# Editing a nanobody against a DinB family protein

The target is a DinB family protein from the Terrabacteria group, possibly a single domain of it: MDARAVIEDGISRGRGVVERALDGLDDSDLAYRPSPEANPIGWMAWHIGRVEDMHVADLMGEEQLWTAEGFHERFGMPPEGDNFGTGNSLEQVNEVHPPSVQSLREYYRAVADRTDRYVATLSDADLDRELDEPQWTPRPTVGVRLNSLIHHVAHHGAQIAYLRGLLDGRADS

The starting nanobody, numbered sequentially along its chain: QVQLQESGGGLVQPGGSLRLSCAASGTTYPYMGMGWYRQAPGKERELVASILFRGIIKYAESVEGRFTISRDNVKNTLYLQMNSLKPEDTAMYYCRDELWESWGQGTQVTVSS

All structures and binding outcomes here are computed predictions, not measurements.

1. If Y29H/Y31F/M32W is made, the binder is predicted to bind worse. Its Tyr31 originally lies against the target's Trp136, Pro140 and Val144, and its Met32 against His55, Ser148 and His152. A rigid tryptophan may fit poorly where flexible methionine sat, but the variant cannot be placed reliably, so the cause is unclear.

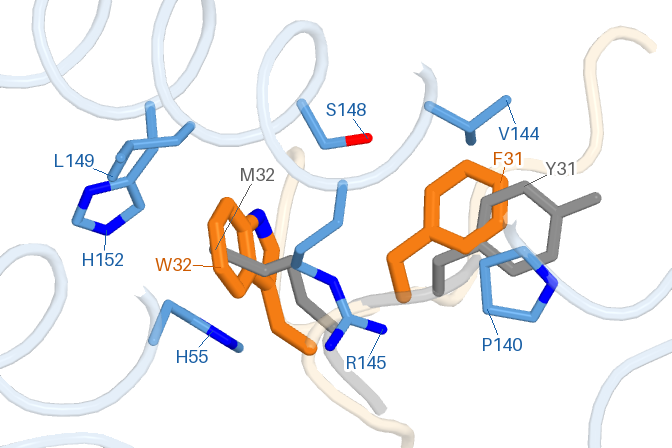
Y31F/M32W near target His55, Val144 and His152, with old side chains gray, new ones orange and target residues blue. Here and below, any dashes link polar atoms that lie close in one sampled model; the text goes by what most predictions agree on, which may be fewer bonds.

2. Y31G/I51V/L52V greatly weakens predicted binding. Glycine removes the ring at binder position 31, while the valines shorten two CDR2 residues beside the target's Gln135. Lost nonpolar contact is a plausible cause, though no dependable pose emerges.

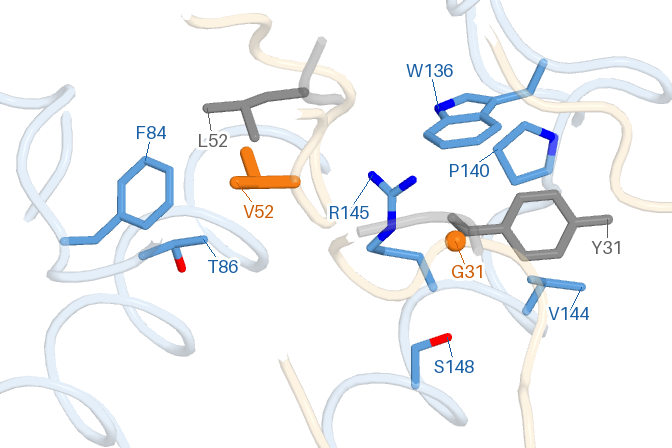
Y31G/L52V near target Phe84, Trp136 and Val144.

3. The Y29A/R54Q/L99S variant is modelled as a weaker binder than the starting design. Neutral glutamine cannot keep Arg54's salt bridge to the target's Asp58, and serine trims the leucine touching the target's Ser148. With the new pose uncertain, no single edit can be blamed.

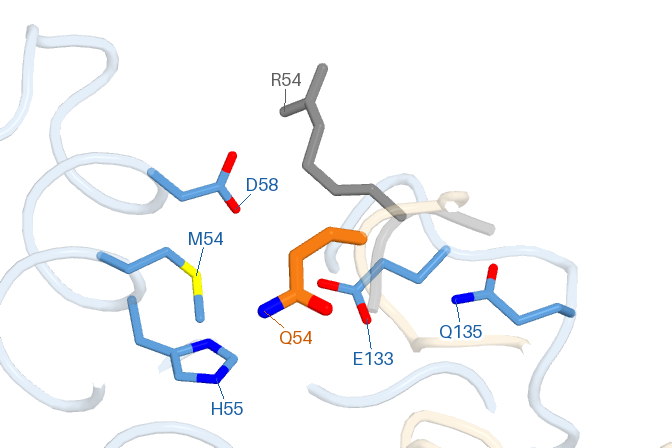
R54Q overlaid on the earlier pose, near target Asp58 and Gln135.

4. With Y29R/G33W/E98M, the binder is expected to bind much worse. Its Gly33 grazes the target's Trp136, and its Glu98 rests against Thr86. There may be no room for tryptophan at 33, although the model cannot settle on a complex.

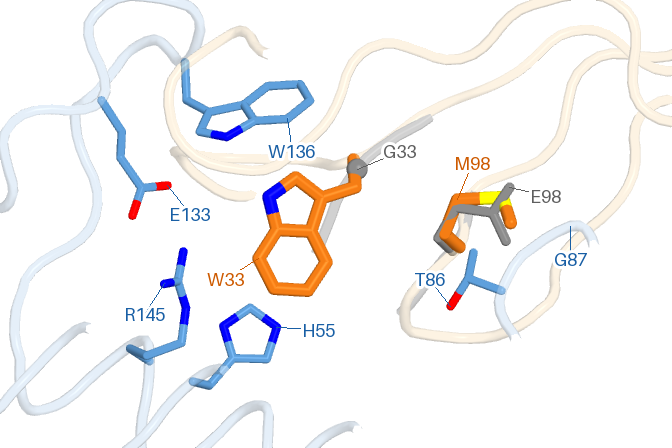
G33W/E98M overlaid on the earlier pose, near target Thr86 and Trp136.

5. Y29F/Y31K/G33L sharply weakens computed binding. Lysine brings a charge to a position facing the target's largely nonpolar Trp136, Pro140 and Val144, and leucine again adds bulk at binder position 33. Either could hurt, but the pose is too doubtful to tell.

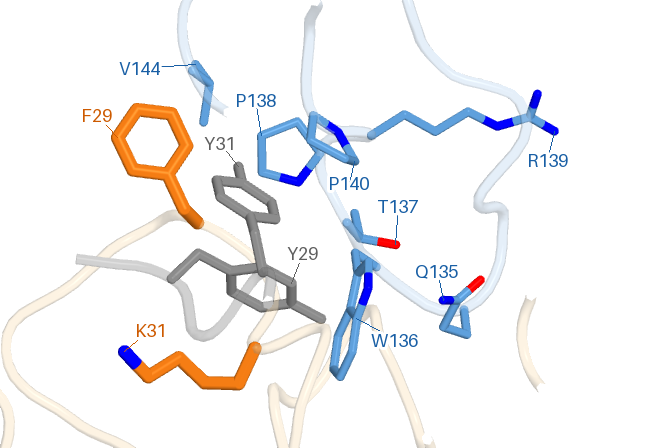
Y31K/Y29F overlaid on the earlier pose, near target Trp136, Pro140 and Val144.

6. The G33D/L52K/G55D variant is predicted to be a far weaker binder. All three charges replace binder residues beside the target's Gln135 and Trp136, and two replace glycines. Crowding or backbone strain is possible, with no trustworthy structure to check.

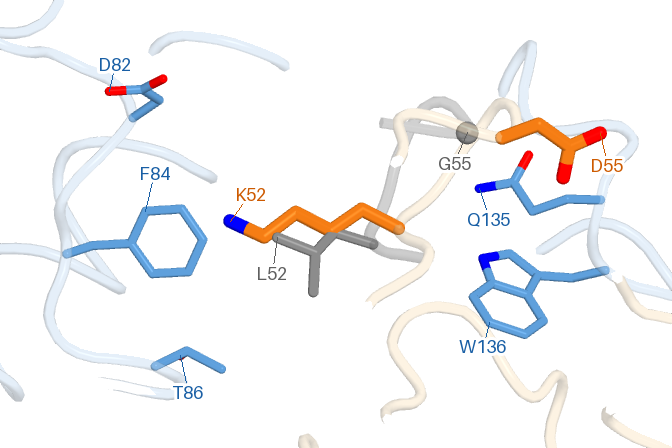
L52K/G55D overlaid on the earlier pose, near target Phe84, Gln135 and Trp136.

7. If T28V/P30G/Y31F is made, the binder is predicted to bind better, and this becomes the best design so far. CDR1 rearranges. Phe31 leaves the tyrosine's site for a pocket formed by the target's Val51, His55, Arg145, Ser148, Leu149 and His152, and its backbone hydrogen-bonds to His55. The binder's Met32 gives up both histidines, Val28 meets the target's Trp136, and Tyr29 reaches Val144 and Arg145. Glycine may free the loop to bury a ring that now lacks a hydroxyl, but the edits share the credit.

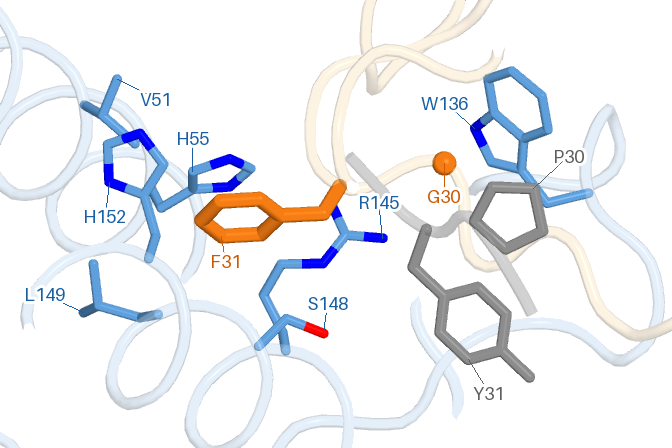
Y31F/P30G near target Val51, His55, Trp136, Leu149 and His152.

8. F31Y/I51V/L52W greatly weakens predicted binding relative to candidate 7. Tyr31 returns to the target's Trp136, Pro140 and Val144, and the binder's Val28 and Tyr29 lose their new contacts. Val51 only brushes the target's Trp136, while Trp52 adds Thr86 to leucine's contact with Phe84. The pocket probably disfavors a hydroxyl, though the CDR2 edits may contribute.

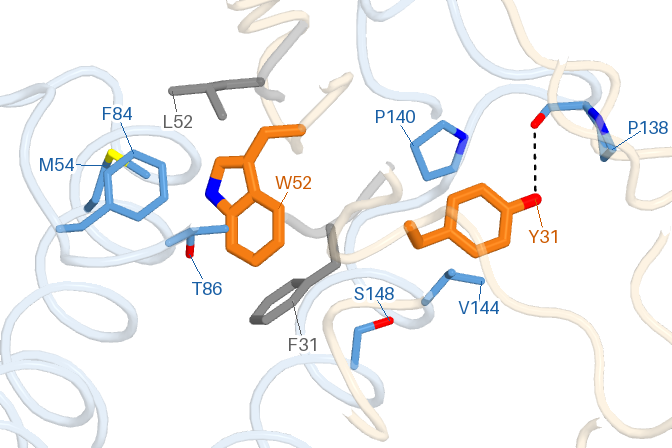
F31Y/L52W near target Phe84, Thr86, Pro140 and Val144.

9. The V28A variant, built from candidate 7, is modelled as a much weaker binder. Alanine loses valine's contact with the target's Trp136. The binder's Ile51 also parts from that ring, and Tyr29 loses its backbone hydrogen bond to the target's Arg145. This lone edit suggests that valine's branched side chain helps seat the surrounding loops.

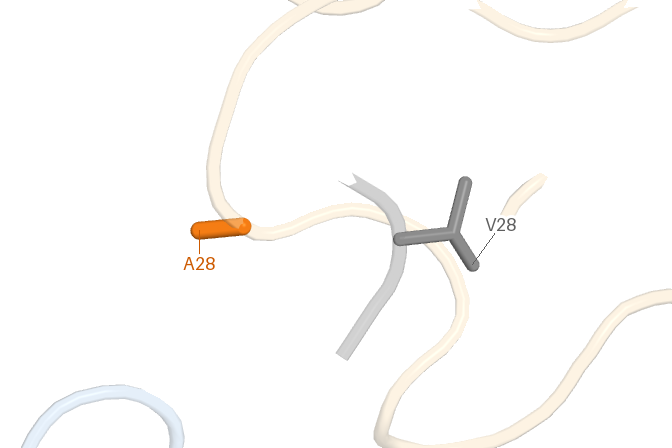
V28A with the old binder laid onto the new pose, and no target residue close enough to draw.

10. If G30Y/G33Q/F53W is made, predicted binding is far worse. Both binder glycines lie near the target's Trp136, and Phe53 sits against Met54, His55 and Asp58. Every edit adds bulk, so crowding seems likely, but the predicted pose is unreliable.

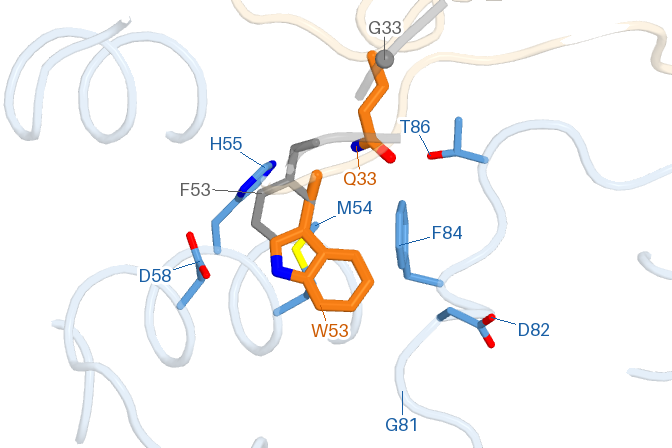
F53W/G33Q near target Met54, His55, Asp58 and Phe84.

11. Y29K leaves computed binding about unchanged and is not kept. Tyrosine's contact with the target's Val144 and its backbone bond to Arg145 give way to glancing contacts. Elsewhere, the binder's Lys58 gains a salt bridge to the target's Asp82. That may compensate, or the ring at 29 may simply matter little.

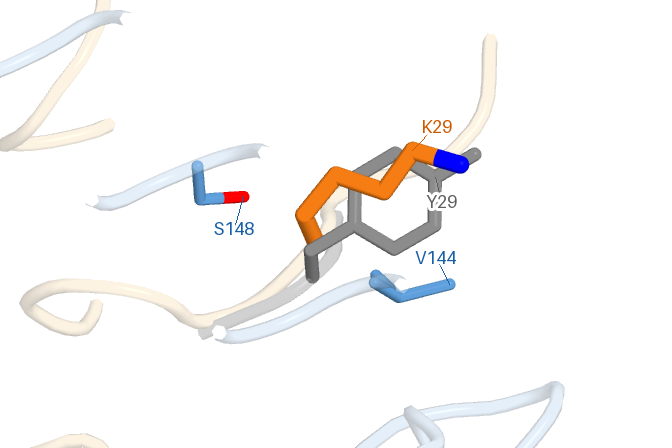
Y29K near target Val144 and Ser148.

12. The F31M/F53R/I56L variant is expected to be a far weaker binder than candidate 7. It removes both rings that flank the target's His55, whereas Ile56 only skimmed the target's Asp82. Flexible methionine and charged arginine may be poor substitutes for flat nonpolar rings, though no convincing complex is found.

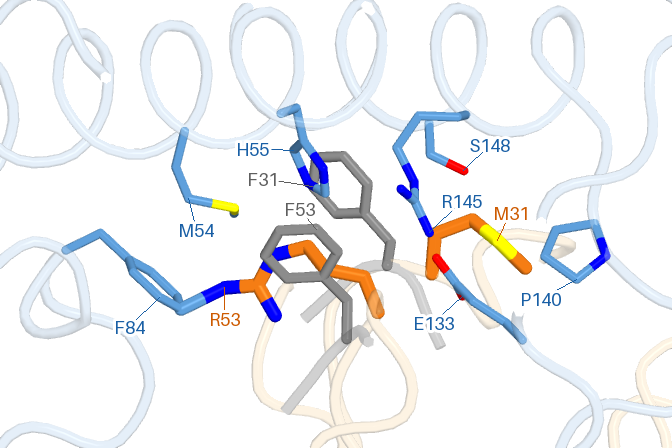
F53R/F31M near target Met54, His55 and Ser148.

13. If T27K is made, the binder is predicted to bind better, giving a new best design so far. Threonine hardly reached the target's Pro138, but lysine lies against it. The binder's Val28 gains a backbone-to-backbone hydrogen bond with the target's Thr137, and Tyr29 settles onto Pro138 and Pro140. No salt bridge appears, so lysine's length may matter more than its charge.

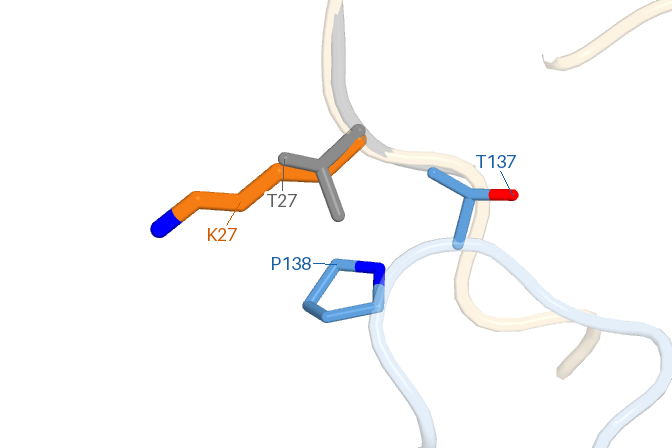
T27K near target Thr137 and Pro138.

14. V28Y weakens predicted binding relative to candidate 13. Tyrosine keeps neither valine's contact with the target's Trp136 nor its backbone bond to Thr137, and the binder's Lys27 and Tyr29 also lose contacts. Alanine was apparently too small here, and tyrosine seems too large.

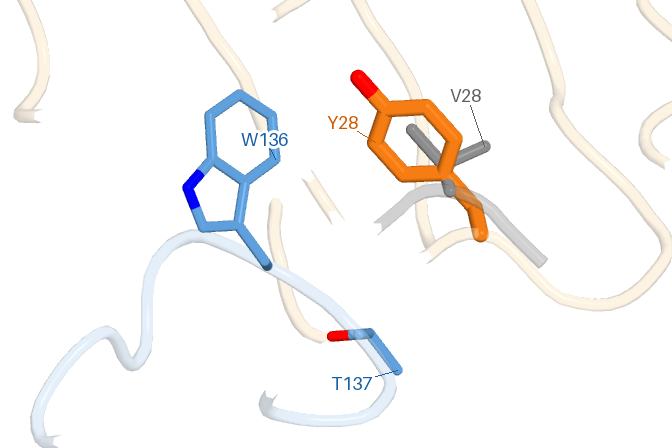
V28Y near target Trp136 and Thr137.

15. The R54N/L99S/W100F variant is modelled as a stronger binder than candidate 13 and is carried forward. Asn54 gives up the salt bridge to the target's Asp58, and neither Ser99 nor Phe100 holds a steady contact. The binder's Glu44 no longer sits near the target's like-charged Glu37, which could help, but the contacts do not really explain the gain. Candidate 3 also dropped Arg54 and carried L99S, so such edits need judging in context.

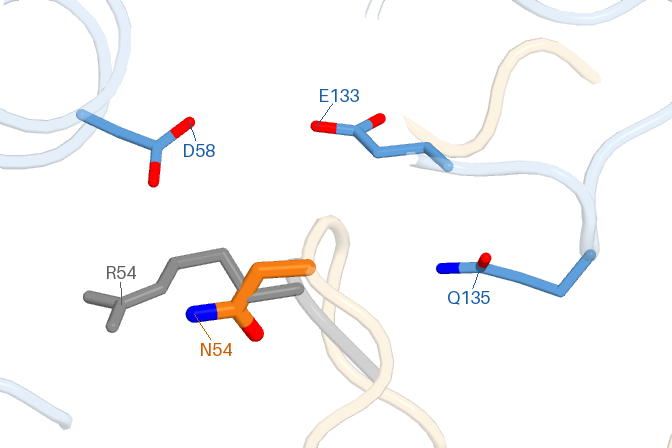
R54N near target Asp58, Glu133 and Gln135.

16. G55T greatly weakens predicted binding compared with candidate 15. The binder's Gly55 only brushes the target's Gln135, and the variant has no reliable pose. Glycine may allow a CDR2 turn that other residues strain, which would also fit the result with aspartate in candidate 6.

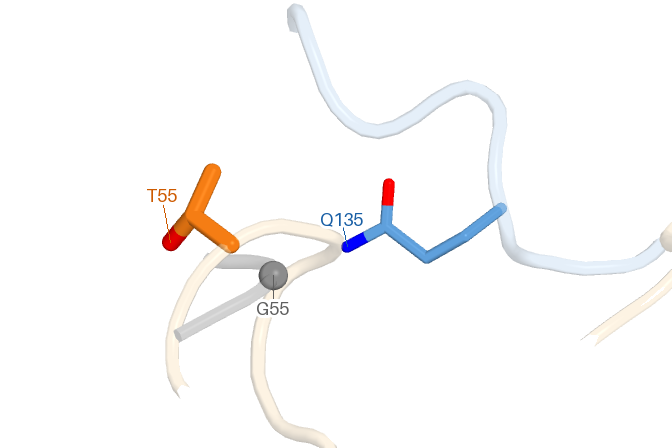
G55T overlaid on the earlier pose, near target Gln135.

The best design overall is candidate 15, which carries T27K/T28V/P30G/Y31F/R54N/L99S/W100F and is predicted to bind far better than the start, with a confidently modelled interface: QVQLQESGGGLVQPGGSLRLSCAASGKVYGFMGMGWYRQAPGKERELVASILFNGIIKYAESVEGRFTISRDNVKNTLYLQMNSLKPEDTAMYYCRDESFESWGQGTQVTVSS

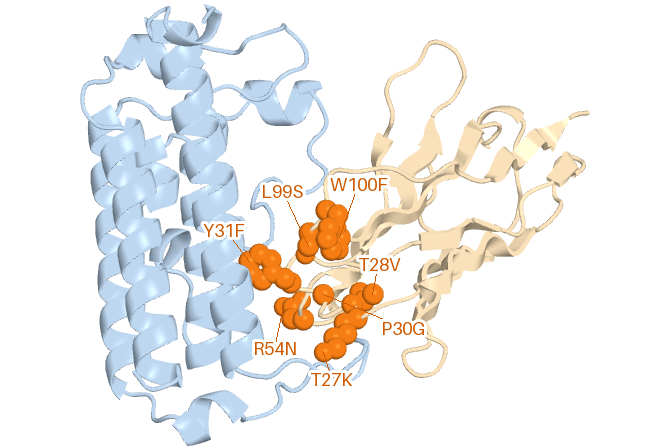
The final complex, with the target pale blue, the binder pale orange and side chains that differ from the start as orange spheres.

For this target, the predictions favor nonpolar rings on its helices and a close fit along its Pro134 to Pro140 loop. Binder Phe31 fills the pocket around the target's Val51, His55, Leu149 and His152, while Phe53 covers Met54, His55 and Asp58. Along the loop, single edits support a compact branched valine at binder position 28, against Trp136, and a long lysine at 27, against Pro138. Position 29 tolerated either tyrosine or lysine.

Several unchanged binder residues complete the modelled interface. Met34 and Ile51 flank the target's Trp136, Met32 and Leu52 meet Phe84, framework Arg71 and Asn73 hydrogen-bond to the loop, and Lys58 pairs with Asp82. A salt bridge to the target's Asp58 appears dispensable.

The predictions argue against alanine or tyrosine at binder position 28 and for keeping Gly55. Less firmly, because those edits came in groups, they discourage replacing Gly30, Gly33, Phe31 or Phe53.